The target is the flagellar protein FlgN from Pseudomonas: MASEYSLTDVLERLYQNQLALEAAVMERTLWAEQQNALEVGENVRGALHTIGENAGHIKQGLARLGGADLT

The starting nanobody, numbered sequentially along its chain, is: DVQLVESGGGLVQPGGSLRLSCAASGRSISVYTMGWFRQAPGKEREFVVAITYDGKTEDAVSLEGRFTISRDNAKNTVYLQINSLRPEDTAVYYCASVLLAHQESPQDEDEYDYWGQGTLVTVSS

Every structure here is a computed model of the complex, and every binding outcome is a prediction drawn from such models rather than a measurement.

The first mutant has arginine in place of Ser30 in CDR1 and tryptophan in place of Ala101 in CDR3. It ranks better and becomes the working design. The starting nanobody cannot be placed reliably on the target, but now Arg30 forms a salt bridge with target Glu27 and rests against target Leu30. Trp101 hydrogen-bonds to target Glu22 and lies against target Met26 and Leu48. Both charge pairing and the burial of a large ring plausibly help, though their shares cannot be separated.

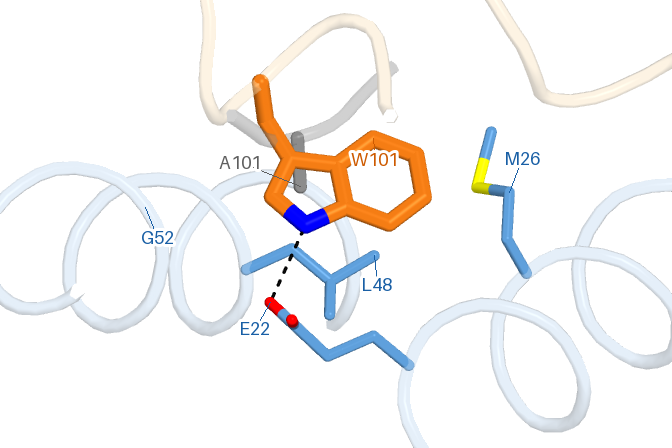
Tryptophan in place of Ala101, with the old side chain gray, the new one orange, and target Glu22, Met26, Leu48 and Gly52 blue. Here and below, any dashes link polar atoms that lie close in one sampled model; the discussion ignores those that don't recur across predictions.

Next come aspartate in place of Ser28 in CDR1 and proline in place of Tyr114 in CDR3. This mutant ranks far worse. Ser28 normally hydrogen-bonds to target Glu27, while Tyr114 bonds to target Gln16 and covers target Leu19. No dependable complex emerges, so it is only an inference that aspartate repels the glutamate or that proline distorts the loop.

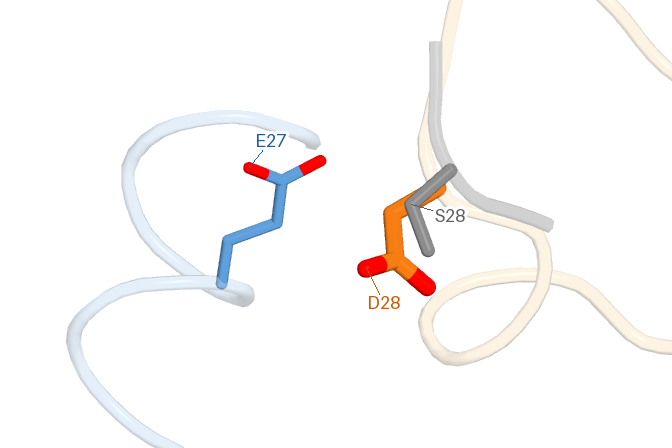
Aspartate in place of Ser28, beside target Glu27.

With histidine in place of Tyr53 in CDR2 and phenylalanine in place of Tyr112 in CDR3, the predicted effect is negative. In the working design, Tyr53 hydrogen-bonds to target Arg45, and Tyr112 only grazes target Lys59. The shorter histidine may not reach the arginine, but the mutant's placement is too uncertain to tell.

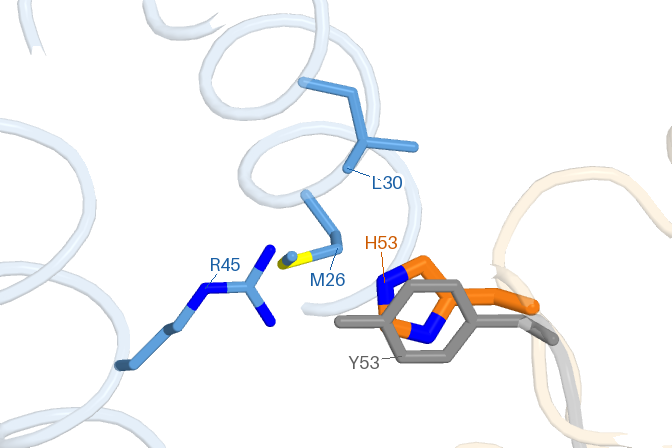
Histidine in place of Tyr53, with target Met26, Leu30 and Arg45.

Phenylalanine in place of both Tyr32 in CDR1 and Leu99 in CDR3 makes the nanobody far less likely to bind, by the model. Both original residues touch target Ala23, and Leu99 also fits against target Leu19 and Glu22. The mutant has no convincing binding mode. A rigid ring at 99 may crowd this helix, although the lost hydroxyl at 32 could also matter.

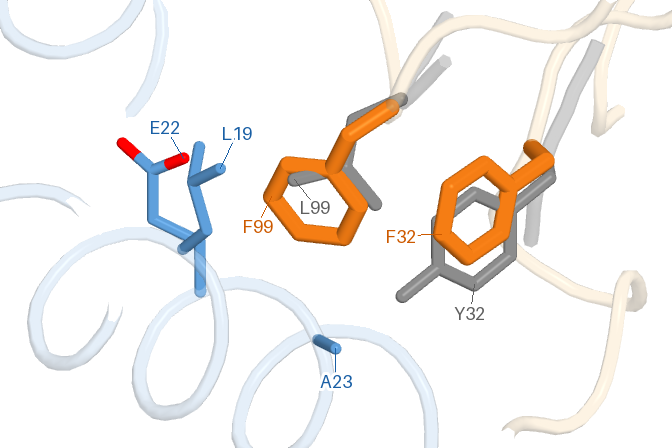
Phenylalanine in place of Leu99 and Tyr32, near target Leu19, Glu22 and Ala23.

Another mutant pairs phenylalanine in place of Arg27 in CDR1 with histidine in place of Leu99. It is far inferior by the score. Without a reliable complex, neither Arg27's contact with target Ala20 nor Leu99's fit against the helix has a clear replacement. A polar ring seems a poor substitute for leucine beside target Leu19, but either substitution could be responsible.

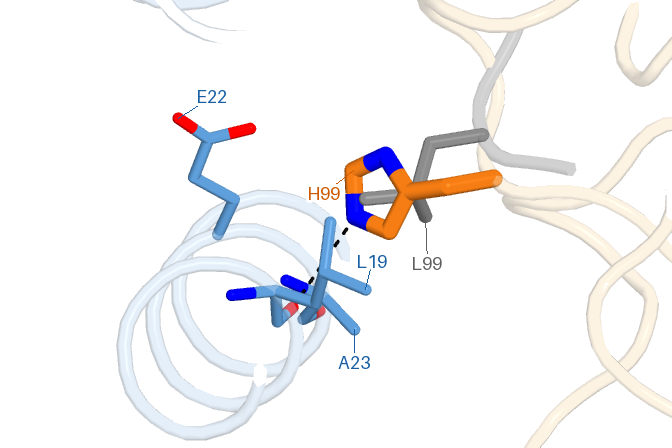
Histidine in place of Leu99, with target Leu19, Glu22 and Ala23.

Histidine in place of Tyr53 returns, now with glutamate in place of Asp113 in CDR3, and the pair ranks worse. His53 loses the bond to target Arg45 and finds no lasting partner. Glu113 still touches target Leu19 but lacks aspartate's hydrogen bond to target Tyr15 and salt bridge to target Lys59. Since the charge is unchanged, those interactions appear to depend on side-chain length.

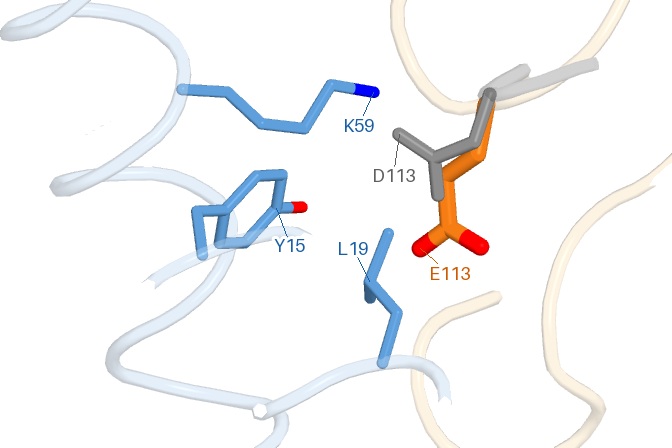
Glutamate in place of Asp113, with target Tyr15, Leu19 and Lys59.

Aspartate in place of Tyr32, together with leucine in place of Glu111 in CDR3, has a strongly negative predicted effect. Tyr32 had rested on target Ala23, and Glu111 had a backbone hydrogen bond with target Lys59, but the mutant cannot be positioned with confidence. A backbone bond need not depend on the side chain, so suspicion tentatively falls on putting a charge where an aromatic ring met nonpolar surface.

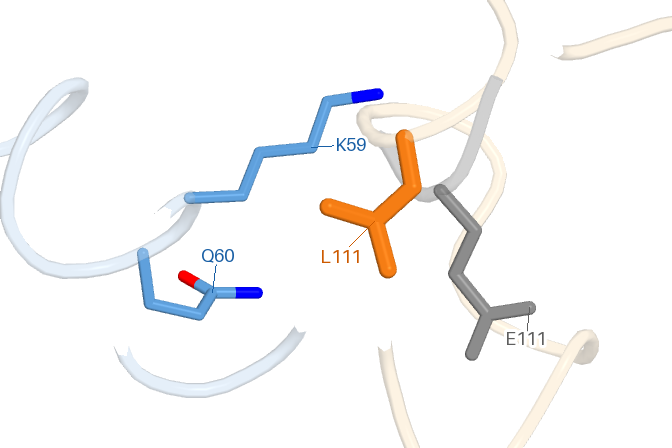
Leucine in place of Glu111, near target Lys59 and Gln60.

The mutant with asparagine in place of Trp101 and isoleucine in place of Tyr114 is inferior by the score. Neither new residue stays in contact with the target, so both aromatic footholds disappear. Binder Leu100 picks up target Met26, but binder Arg27, His102 and Glu111 lose contacts with target Ala20, Glu22 and Lys59, respectively. This spread suggests that the whole interface shifts.

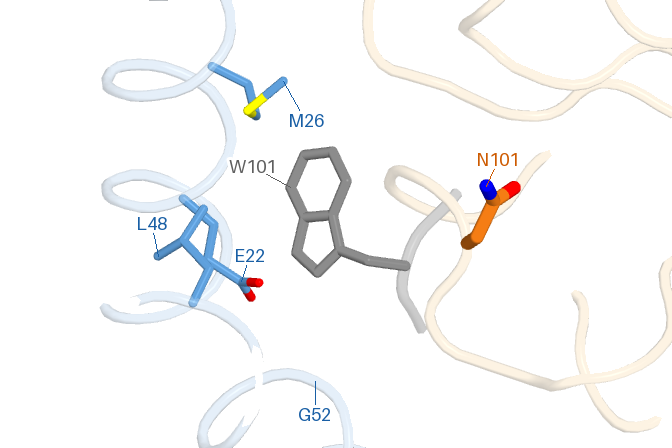
Asparagine in place of Trp101, with target Glu22, Met26, Leu48 and Gly52.

Phenylalanine in place of Tyr114, on its own, ranks about the same, and the working design keeps tyrosine. The ring still covers target Leu19, while the hydrogen bond to target Gln16 goes, as does binder Leu99's contact with target Ala23. The hydroxyl therefore seems to contribute little.

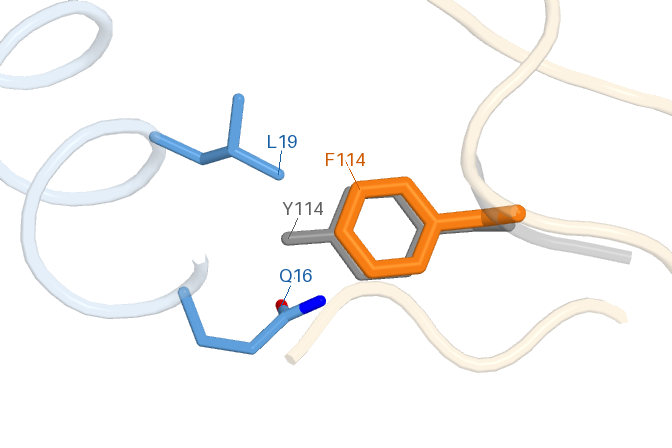
Phenylalanine in place of Tyr114, beside target Gln16 and Leu19.

Lysine in place of Ser28 and arginine in place of Tyr53 leave the nanobody less likely to bind, by the model. The old residues hydrogen-bond to target Glu27 and Arg45, respectively, and the new ones yield no trustworthy arrangement. Lysine might seem suited to the glutamate, but Arg53 would bring like charges together, which could outweigh any gain.

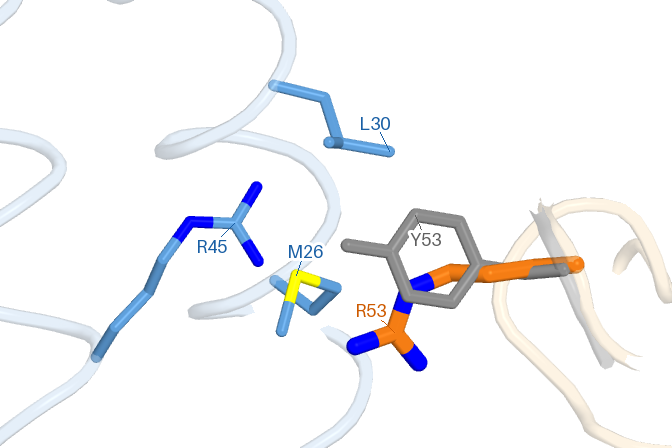
Arginine in place of Tyr53, with target Met26, Leu30 and Arg45.

With asparagine in place of Arg27 and tyrosine in place of Leu99, the design ranks far worse. The original contacts along target Leu19, Ala20, Glu22 and Ala23 give way to an uncertain placement. Phenylalanine, histidine and tyrosine at 99 all accompany large drops, which suggests too little room for a ring, although each comes with a second substitution.

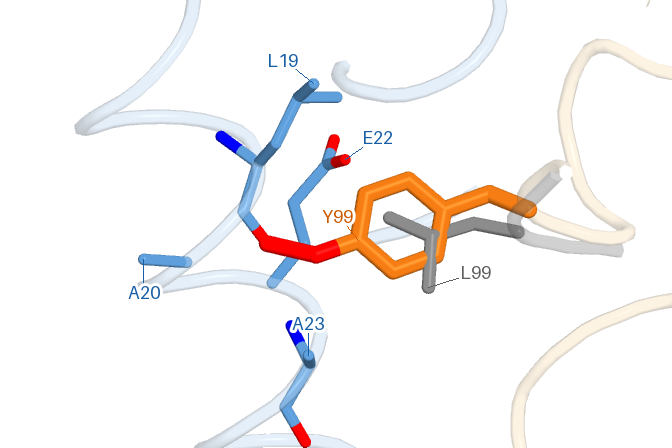
Tyrosine in place of Leu99, near target Leu19, Ala20, Glu22 and Ala23.

Glutamine in place of Glu111 plus glycine in place of Asp113 is far inferior by the score. Both original residues engage target Lys59, and Asp113 also meets target Tyr15 and Leu19. The mutant offers no reliable complex to inspect, but glycine cannot supply a salt bridge and may also make the loop too flexible.

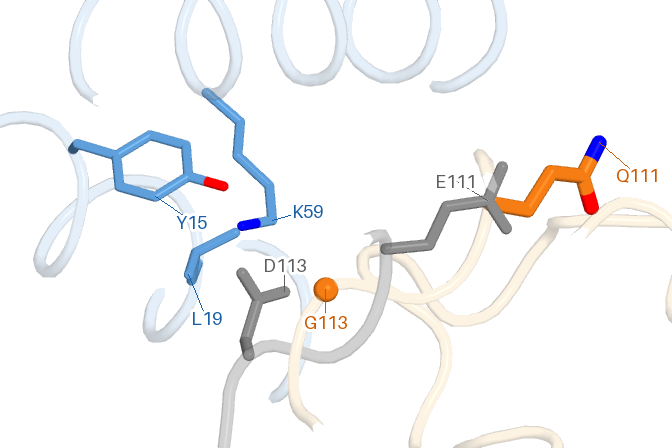
Glycine in place of Asp113 and glutamine in place of Glu111, with target Tyr15, Leu19 and Lys59.

For tyrosine in place of Trp101 alone, the predicted effect is negative. Tyrosine keeps target Met26 and Leu48, reaches target His49 and hydrogen-bonds to target Arg45. However, it gives up target Glu22, and binder Arg30 slips off target Leu30. The new contacts apparently do not make up for tryptophan's broad ring and its bond to the glutamate.

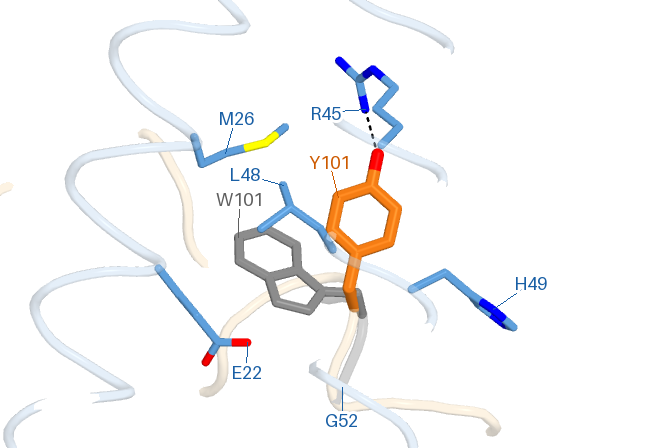
Tyrosine in place of Trp101, among target Glu22, Met26, Arg45, Leu48 and His49.

Valine in place of Leu99 ranks worse. The shorter side chain touches target Ala23 and Met26 but no longer reaches target Leu19 or Glu22. Binder Val31 and Tyr53 take over from Arg30 against target Leu30, while Trp101 loses its bond to target Glu22 and His102 leaves target Ala55. Hydrophobicity alone is evidently not enough, and leucine's reach may help seat the neighboring residues.

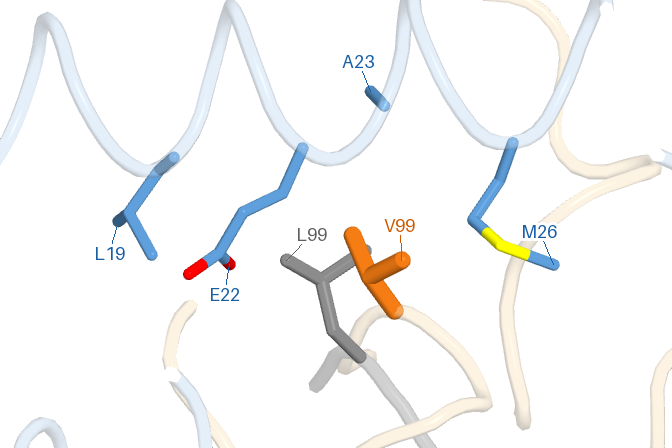
Valine in place of Leu99, with target Leu19, Glu22, Ala23 and Met26.

Glutamine in place of Glu111, now by itself, has a roughly neutral predicted effect and is not carried forward. The backbone hydrogen bond with target Lys59 persists, so the charge at 111 looks dispensable. This points to glycine at 113 as the main problem in the earlier pairing.

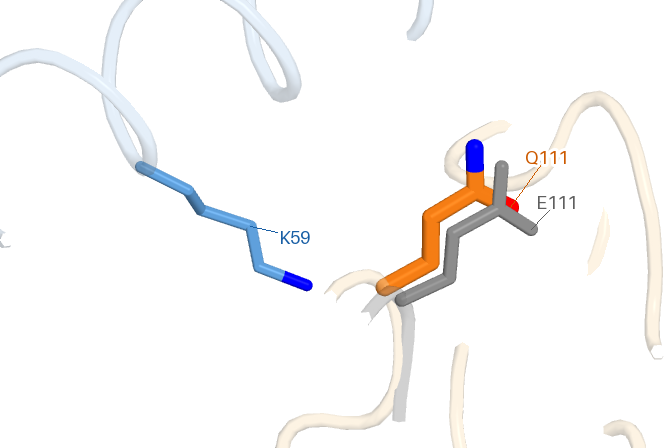
Glutamine in place of Glu111, beside target Lys59.

Alanine in place of Glu111 is superior by the score, and this mutant becomes the working design. The backbone bond with target Lys59 again remains, and binder Tyr53, Asp113 and Tyr114 gain close contact with target Leu30, Tyr15 and Gln16, respectively. Given the neutral result with glutamine, small size is a likelier explanation than loss of charge, perhaps because it lets the loop settle closer.

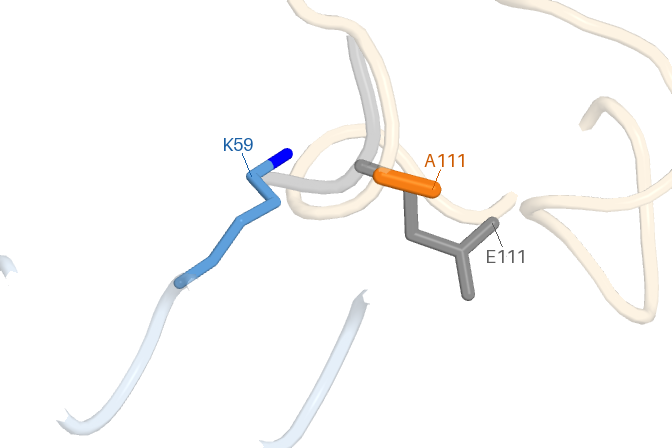
Alanine in place of Glu111, beside target Lys59.

On that background, aspartate in place of Tyr114 makes binding far less likely, by the model. Asp114 holds neither target Gln16 nor Leu19. Binder Asp113 also comes away from that leucine, and Tyr32 from target Ala23, with only a backbone bond between binder Tyr112 and target Lys59 gained. Since phenylalanine was tolerated, the likely cost is trading a ring for a small charged group beside a hydrophobic residue.

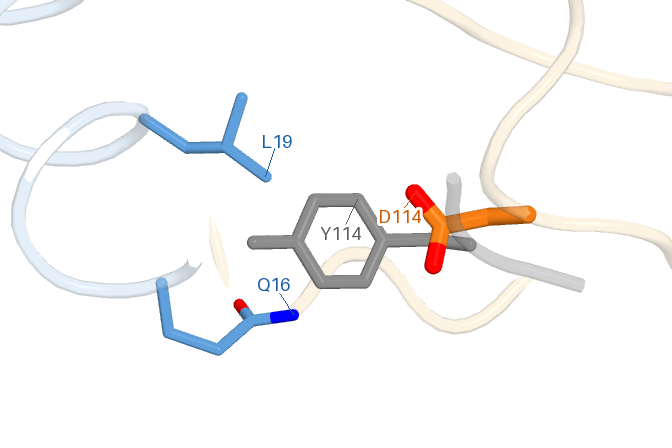
Aspartate in place of Tyr114, with target Gln16 and Leu19.

Methionine in place of Tyr53 and proline in place of Leu100 in CDR3 together rank better, and both join the working design. Met53 keeps the contact with target Leu30 while giving up target Met26 and the bond to target Arg45. Position 100 has no persistent target contact before or after, and binder Tyr112 gains a backbone bond with target Lys59. Proline may stiffen the loop between Leu99 and Trp101, but the contacts do not clearly explain the gain, and neither substitution can be credited alone.

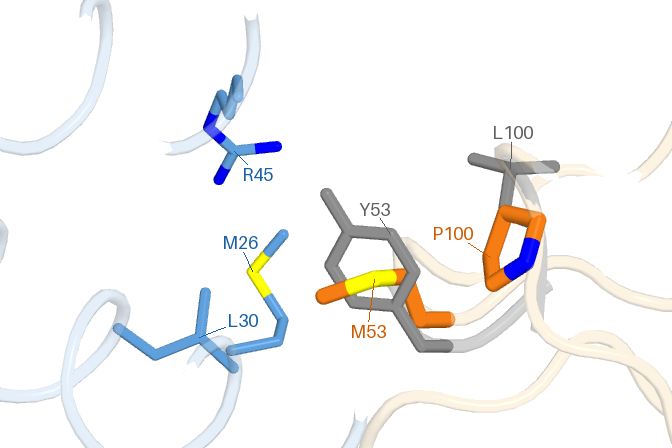
Methionine in place of Tyr53 and proline in place of Leu100, with target Met26, Leu30 and Arg45.

Asparagine in place of Ser105 and alanine in place of Gln107, both in CDR3, leave the ranking essentially unchanged and are not kept. Neither position engages the target consistently in either version, which fits the lack of effect.

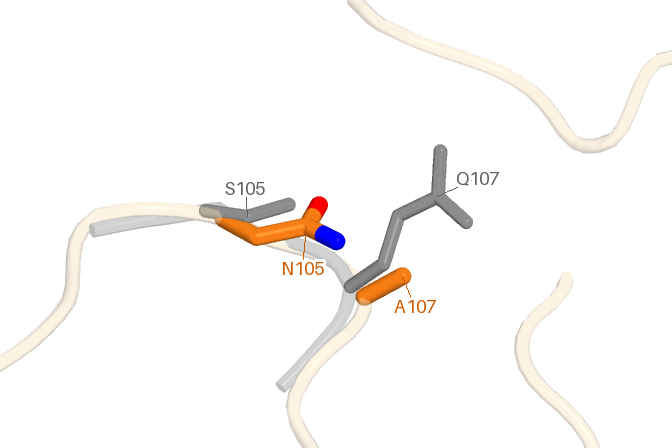
Asparagine in place of Ser105 and alanine in place of Gln107, with no target residue near enough to show.

The best design overall carries Arg30, Met53, Pro100, Trp101 and Ala111. It ranks far better than the starting nanobody, and its interface is predicted with confidence.

Its sequence is: DVQLVESGGGLVQPGGSLRLSCAASGRSIRVYTMGWFRQAPGKEREFVVAITMDGKTEDAVSLEGRFTISRDNAKNTVYLQINSLRPEDTAVYYCASVLPWHQESPQDEDAYDYWGQGTLVTVSS

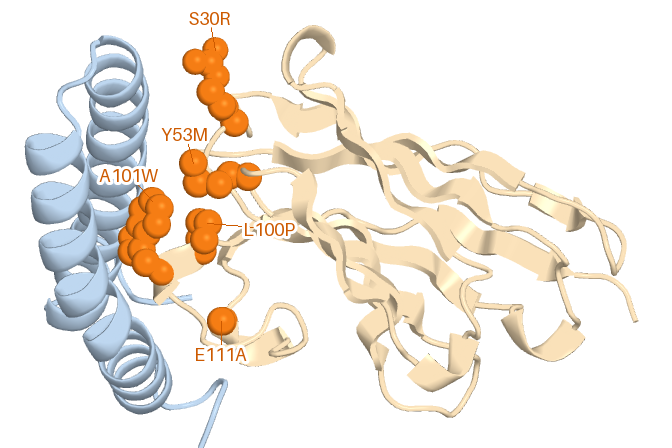
The final complex, with the target pale blue, the binder pale orange and the side chains that differ from the start as orange spheres.

Against FlgN, the predictions favor a binder that covers the helical face from target Tyr15 to Leu30 and reaches across to target Leu48, Gly52, Ala55 and Lys59. CDR3 carries most of this interface. It fares best with leucine at 99 against target Leu19 and Ala23, and tryptophan at 101 over target Met26 and Leu48, with Trp101 and His102 both hydrogen-bonding to target Glu22. The short acidic side chain of binder Asp113 suits target Tyr15 and Lys59, while position 114 favors an aromatic ring, with or without a hydroxyl. Binder residues 110 to 112 hold target Lys59 through backbone bonds, and a small alanine is preferred at 111.

In CDR1, Arg30 pairs with target Glu27, while Arg27, Val31 and Tyr32 line the same helix. Methionine at binder position 53, against target Leu30, is favored in combination with proline at 100. The predictions argue against shortening Leu99, shrinking Trp101 or removing the ring at 114. With less certainty, because those substitutions came in pairs, they also disfavor a ring at 99, glutamate or glycine at 113, aspartate at 32, and histidine or arginine at 53.